Researcher: What surface does the nanobody cover on this target, Sjogrens syndrome scleroderma autoantigen 1 from Ignisphaera aggregans?
The target sequence: MGSEIDRDTVVKRSVELMRSGATLLAEVCPLCRSPLFRLRSGEIVCPIHGRVMVVKTEEEVAEAGVIGVLTELEKKISNLLINRVKNISEDEASYDDARDIVMWLEAIERIERIKQMLKQVPEQRKRKAEEKHEEQ
The starting nanobody: QVQLQESGGGLVQPGGSLRLSCAASGSSISTLGLGWYRQAPGKQRELVAAISDTGTMMYADSVKGRFTISRDNAKNTVYLQMNSLKPEDTAVYYCTARDHSRRESYWGQGTQVTVSS

Predicted structure:
């Protein structure tokens, strides 16, 4: 039984990727072992499988999981806000209600900031850190 | 020669979860690359996730952060944990295995996943 993965196709597409300015990576595709490429956009491409995300470390797996947990937390906080709004009387709104609402909104803002930081390409994270250093 | 059998598909509401299993027989999977593909009606079969014999994982952009592939070589099984399911995840999901030394690929029969309210 012959292979469906055509070596000539892998070579042809790899050459086209390199001509388009993609950078050859040290990693290979877990399934077909074709060389992987990084596009100028930062995306990773397998010549056979197209655009993919590659995960090699427990740290990278944990980061992806954190985004999922934060999204669920944000949903729960939003539901708490909805329920609080339903129960606040316009005549009896208190300082404690206002404080709790502000704290929950701050939590949502922090969640969104963390999610944005985790979604950034690692090089973008490095540039941000360098810009902070240069501010001295 | 490796035979693959998927299980765990079904009907689920948006936002729900499913865990697919693919049991292999005939040979050990320990040296194989393993993966999941899916095919929706009228669409081409597309890669969902793959895992190498050394544990390196690869995911399509459309499922990153929501799906997790894993392997259990002792049970000769590969899994796909699917969370936060969306209607566009509706498809037949196929397990595949690649024996690089023989340049052979093996495919399961597929299991239907339907995400609908």

Modeller: It covers a patch of loops and short strands, with a helix alongside. Every structure and binding effect here is a computational prediction, with no experimental measurement behind it. Numbering runs sequentially along each chain and follows no antibody scheme.

Researcher: What does H100→L, in the nanobody's CDR3, do?

Modeller: Computed binding stays about level. The model cannot place the nanobody reliably with either histidine or leucine, so there are no contacts to compare. The starting design stays.

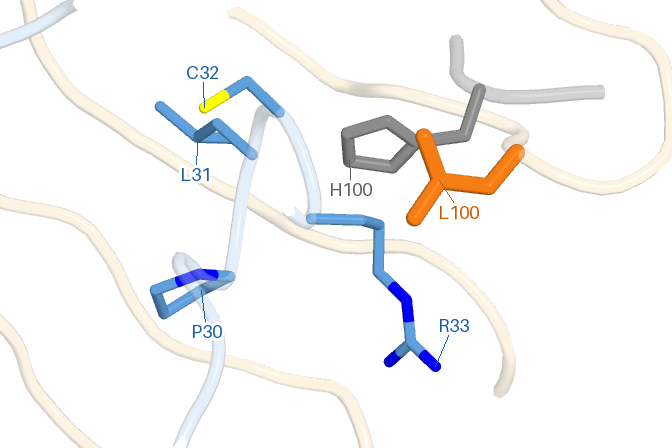
H100→L near target P30, L31, C32 and R33, with the old side chain gray, the new one orange and target residues blue. Each close-up shows one of several predicted models, with close polar atoms joined by dashes; only those that persist from model to model count as bonds in the text.

Researcher: And L34→I, in CDR1?

Modeller: Computed binding goes up, making this the best design so far. The nanobody now settles into a credible pose, though I34 only grazes target L31, too little to explain the gain. Isoleucine branches closer to the backbone and may help shape the loop.

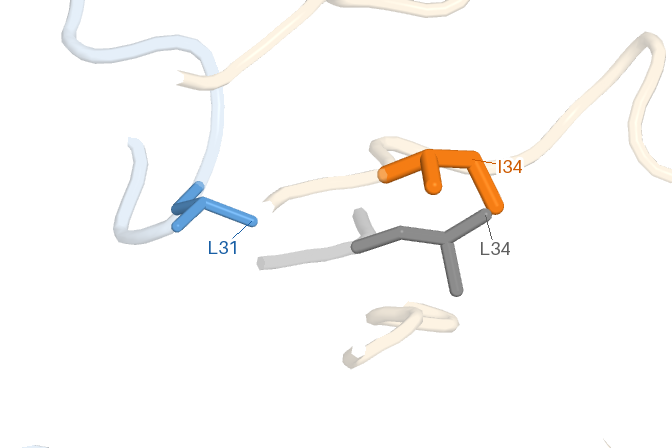
L34→I beside target L31.

Researcher: With I34 carried forward, what about T56→S in CDR2?

Modeller: That design is less likely to bind, by the model. T56 rests against target P30, and with serine the pose becomes uncertain. Serine keeps the hydroxyl but lacks the methyl group, which may be what suits the nonpolar proline ring.

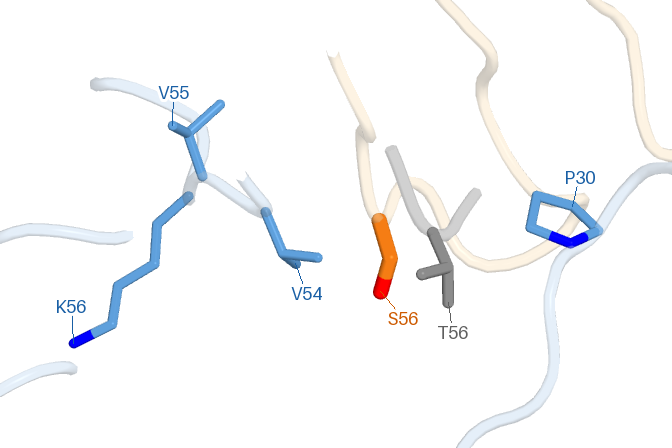
T56→S with target P30, V54, V55 and K56.

Researcher: How does G35→A in CDR1 fare?

Modeller: It is computed to be unfavorable. G35 lightly brushes target L31, while the alanine design has no dependable placement. Even a methyl group may crowd that leucine, or the backbone may need glycine's flexibility.

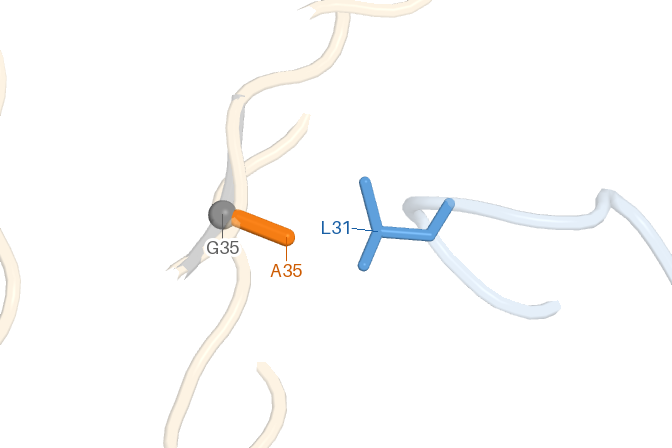
G35→A near target L31, with the variant laid onto the earlier design's pose.

Researcher: What happens with M57→I in CDR2?

Modeller: Computed binding goes down. M57 makes a backbone-to-backbone hydrogen bond with target V55 and lies against V55 and V61. Isoleucine leaves the pose unresolved. It is hydrophobic too, so methionine's longer, more flexible shape probably matters.

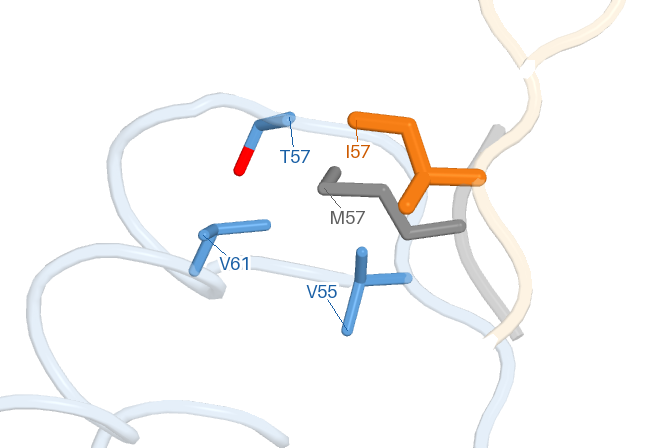
M57→I with target V55, T57 and V61.

Researcher: And A50→L, also in CDR2?

Modeller: By the model, this design is far less likely to bind. A50 sits against target L31, and no reliable pose remains with leucine. The likely reason is space: a methyl group fits where a larger side chain would push the target away.

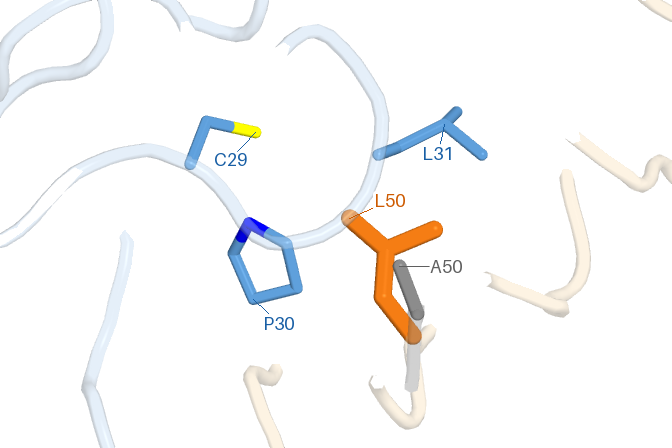
A50→L beside target C29, P30 and L31.

Researcher: What about Y59→R, further along CDR2?

Modeller: Computed binding goes down sharply. Y59 pairs its backbone with target M53 through a hydrogen bond and leans on M53 and V55. With arginine the model finds no convincing arrangement. A flexible, charged side chain is probably a poor substitute for a ring on these nonpolar strand residues.

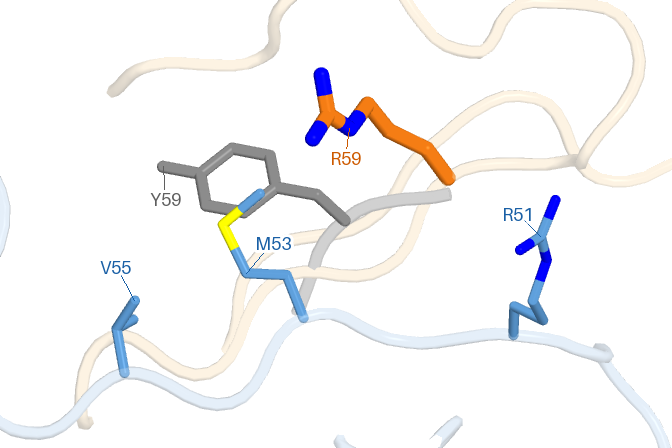
Y59→R with target R51, M53 and V55.

Researcher: Does its neighbor's substitution, M58→L, change anything?

Modeller: It is computed to be roughly neutral. Both side chains contact target C29, P30 and V52, and leucine adds L36. Elsewhere, nanobody R45, A50 and R98 pick up target M1, P30 and L31 respectively, while H100 loses its contact with target C32 and its hydrogen bond to the L31 backbone. These shifts may cancel, and M58 stays.

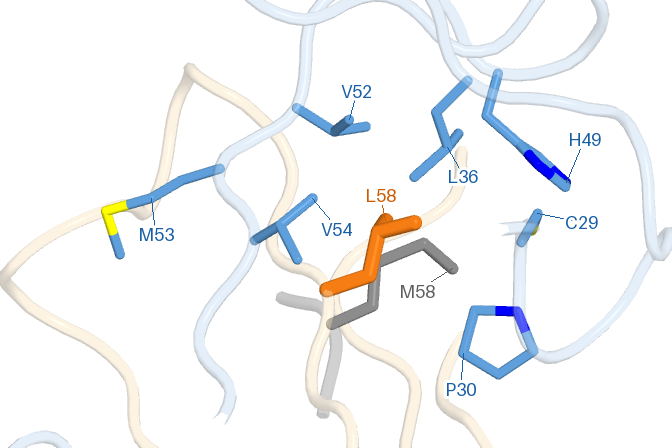
M58→L among target C29, P30, L36, V52 and V54.

Researcher: What does Y59→P give?

Modeller: This substitution is computed to be unfavorable, and the pose is no longer trustworthy. Proline has no aromatic ring to lay on target M53 and V55. It also lacks a backbone NH, which could disrupt the pairing with M53.

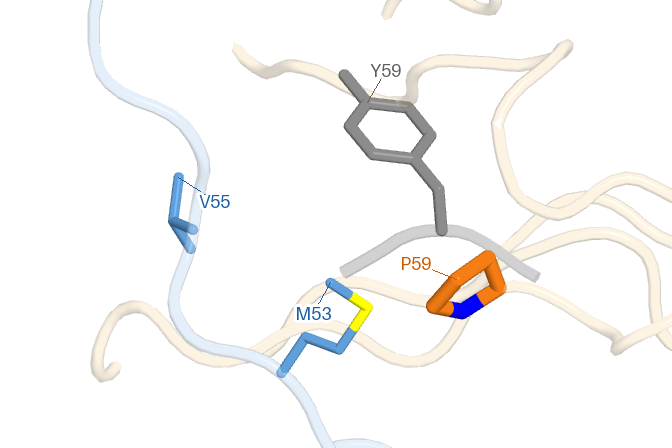
Y59→P beside target M53 and V55.

Researcher: And I51→V in CDR2?

Modeller: Computed binding hardly moves. Isoleucine and valine both make only glancing contact with target P30, so the extra carbon seems to matter little. The best design so far keeps I51.

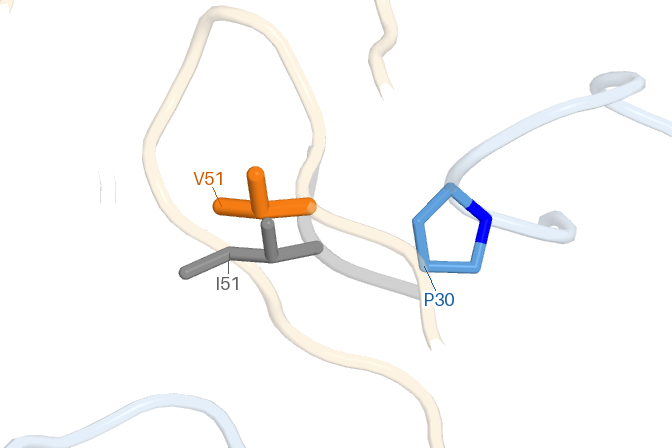
I51→V near target P30.

Researcher: How about M58→W?

Modeller: The model makes this design less likely to bind. Methionine nestles against target C29, P30 and V52, but tryptophan yields no clear pose. Since leucine is tolerated, the site seems to accept a medium hydrophobic side chain and lack room for a rigid double ring.

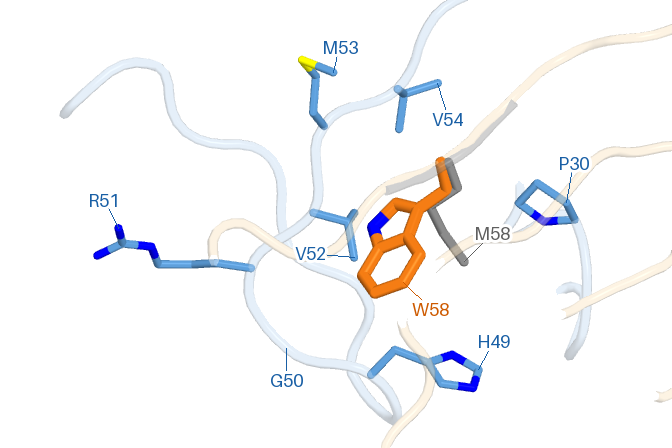
M58→W near target P30, H49, V52 and V54, with the variant laid onto the earlier design's pose.

Researcher: What comes of S105→P in CDR3?

Modeller: Computed binding is essentially unchanged. Serine skims target G2, whereas proline rests on S3. Nanobody A50 gains contact with target P30, and H100 gives up C32 and its hydrogen bond to the L31 backbone. The exchange brings no evident benefit, so S105 remains.

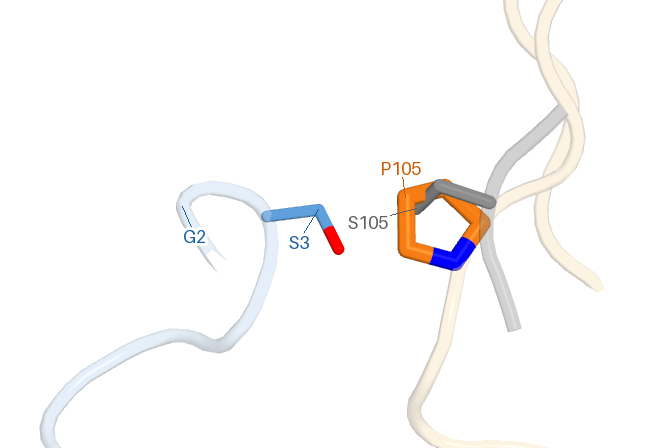
S105→P beside target G2 and S3.

Researcher: And I51→E?

Modeller: Computed binding goes down, and the placement becomes doubtful. Isoleucine's faint contact with target P30 does not explain that. This position usually faces a nanobody's core, where valine would fit but a charge could unsettle CDR2.

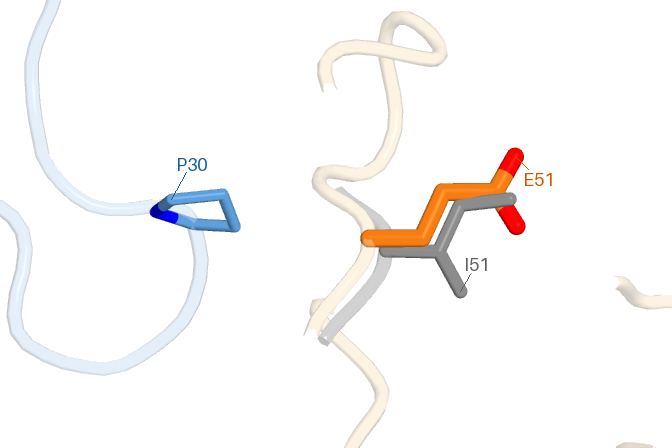
I51→E near target P30, with the variant laid onto the earlier design's pose.

Researcher: What does T56→A do?

Modeller: It is computed to be unfavorable. Threonine contacts target P30, and the alanine design cannot be positioned with confidence. Serine also fares worse, which suggests that threonine's full branched shape is useful here.

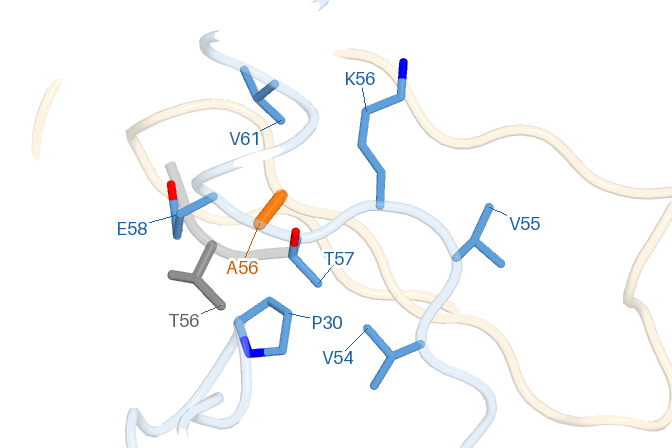
T56→A with target P30, V54, V55 and K56.

Researcher: And Y59→F?

Modeller: This design is more likely to bind, by the model, and becomes the best design so far. F59 keeps the backbone hydrogen bond and packing with target M53, though it loses V55. Nanobody M57 gains target K56 and T68 gains V61, while nanobody K86 comes near the like charge of target K75. Given the arginine and proline results, an aromatic ring seems preferred. Removing its hydroxyl may suit the nonpolar surface, though these mixed contact changes do not settle the reason.

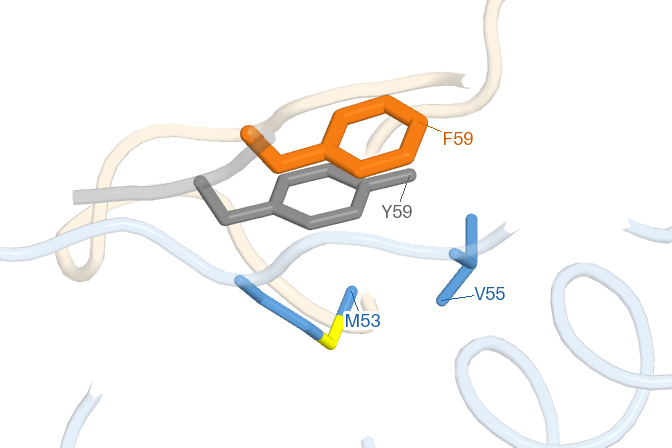
Y59→F beside target M53 and V55.

Researcher: With I34 and F59 in place, what about S52→W in CDR2?

Modeller: Computed binding goes up greatly, and this is now the best design so far. Serine contacts just target P30. Tryptophan spreads across V28, C29, P30, L36 and V54 and hydrogen-bonds to the V28 backbone. Its broad ring and NH group plausibly suit a hydrophobic patch with an available carbonyl. Nanobody F59 also gains target V61, and R98 gains L31 and R33. The K86 approach to target K75 disappears, as does the H100 hydrogen bond to target L31.

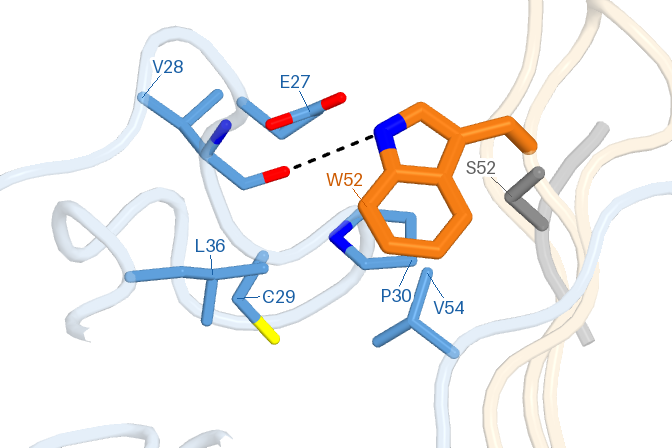
S52→W among target V28, C29, P30, L36 and V54.

Researcher: What follows from W52→L?

Modeller: It is computed to be strongly unfavorable. Leucine retains only target P30, as serine does, and the hydrogen bond to V28 is gone. Nanobody R98 loses target L31 and R33, and D61 trades its salt bridge with target R51 for packing and a backbone hydrogen bond. Hydrophobicity alone appears insufficient without tryptophan's reach and hydrogen-bond donor.

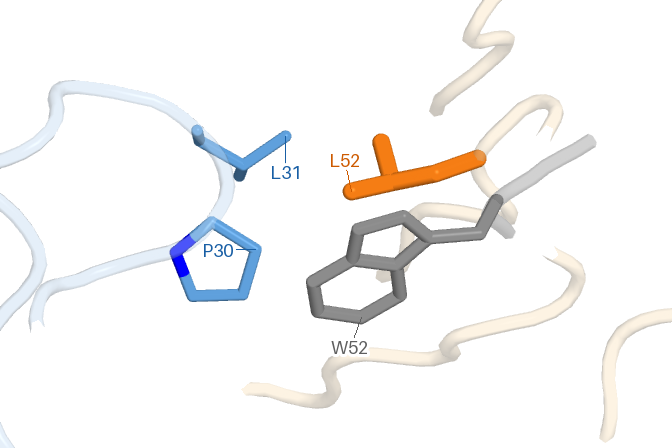
W52→L near target P30 and L31, with the old binder laid onto the new pose.

Researcher: Which design is best overall?

Modeller: The one combining L34→I, Y59→F and S52→W. By the model it is far more likely to bind than the starting design, although its interface is predicted with only moderate confidence.
Its sequence: QVQLQESGGGLVQPGGSLRLSCAASGSSISTLGIGWYRQAPGKQRELVAAIWDTGTMMFADSVKGRFTISRDNAKNTVYLQMNSLKPEDTAVYYCTARDHSRRESYWGQGTQVTVSS

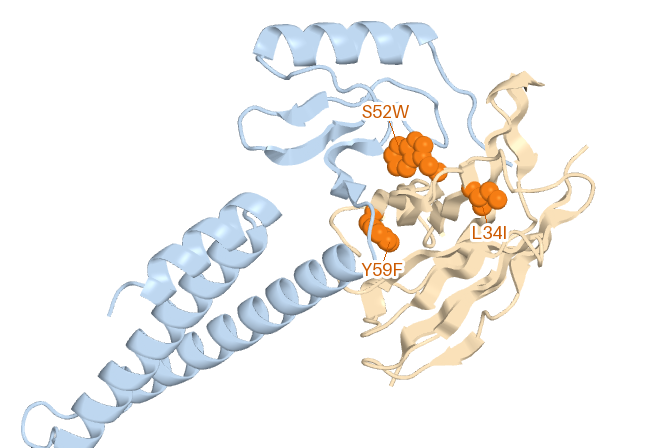
The whole final complex, with the target pale blue, the binder pale orange and side chains that differ from the start as orange spheres.

Researcher: So what does this target want from a binder?

Modeller: The predictions favor a largely hydrophobic CDR2 fitted against the target's V28–L31 loop and V52–V55 strand. They favor tryptophan at nanobody position 52, threonine at 56, methionine at 57, methionine or leucine at 58 and phenylalanine at 59, with the backbones of 57 and 59 hydrogen-bonded to that strand. Near target L31, they favor small G35 and A50, with isoleucine at 34.

Around this center, nanobody Y37 and H100 hydrogen-bond to target H49 and R33 respectively, D61 forms a salt bridge with R51, and R98 lies against L31 and R33, though their individual contributions remain unestablished. The predictions argue against added bulk at 35, 50 or 58, smaller side chains at 52 or 56, isoleucine at 57, glutamate at 51, and arginine or proline at 59.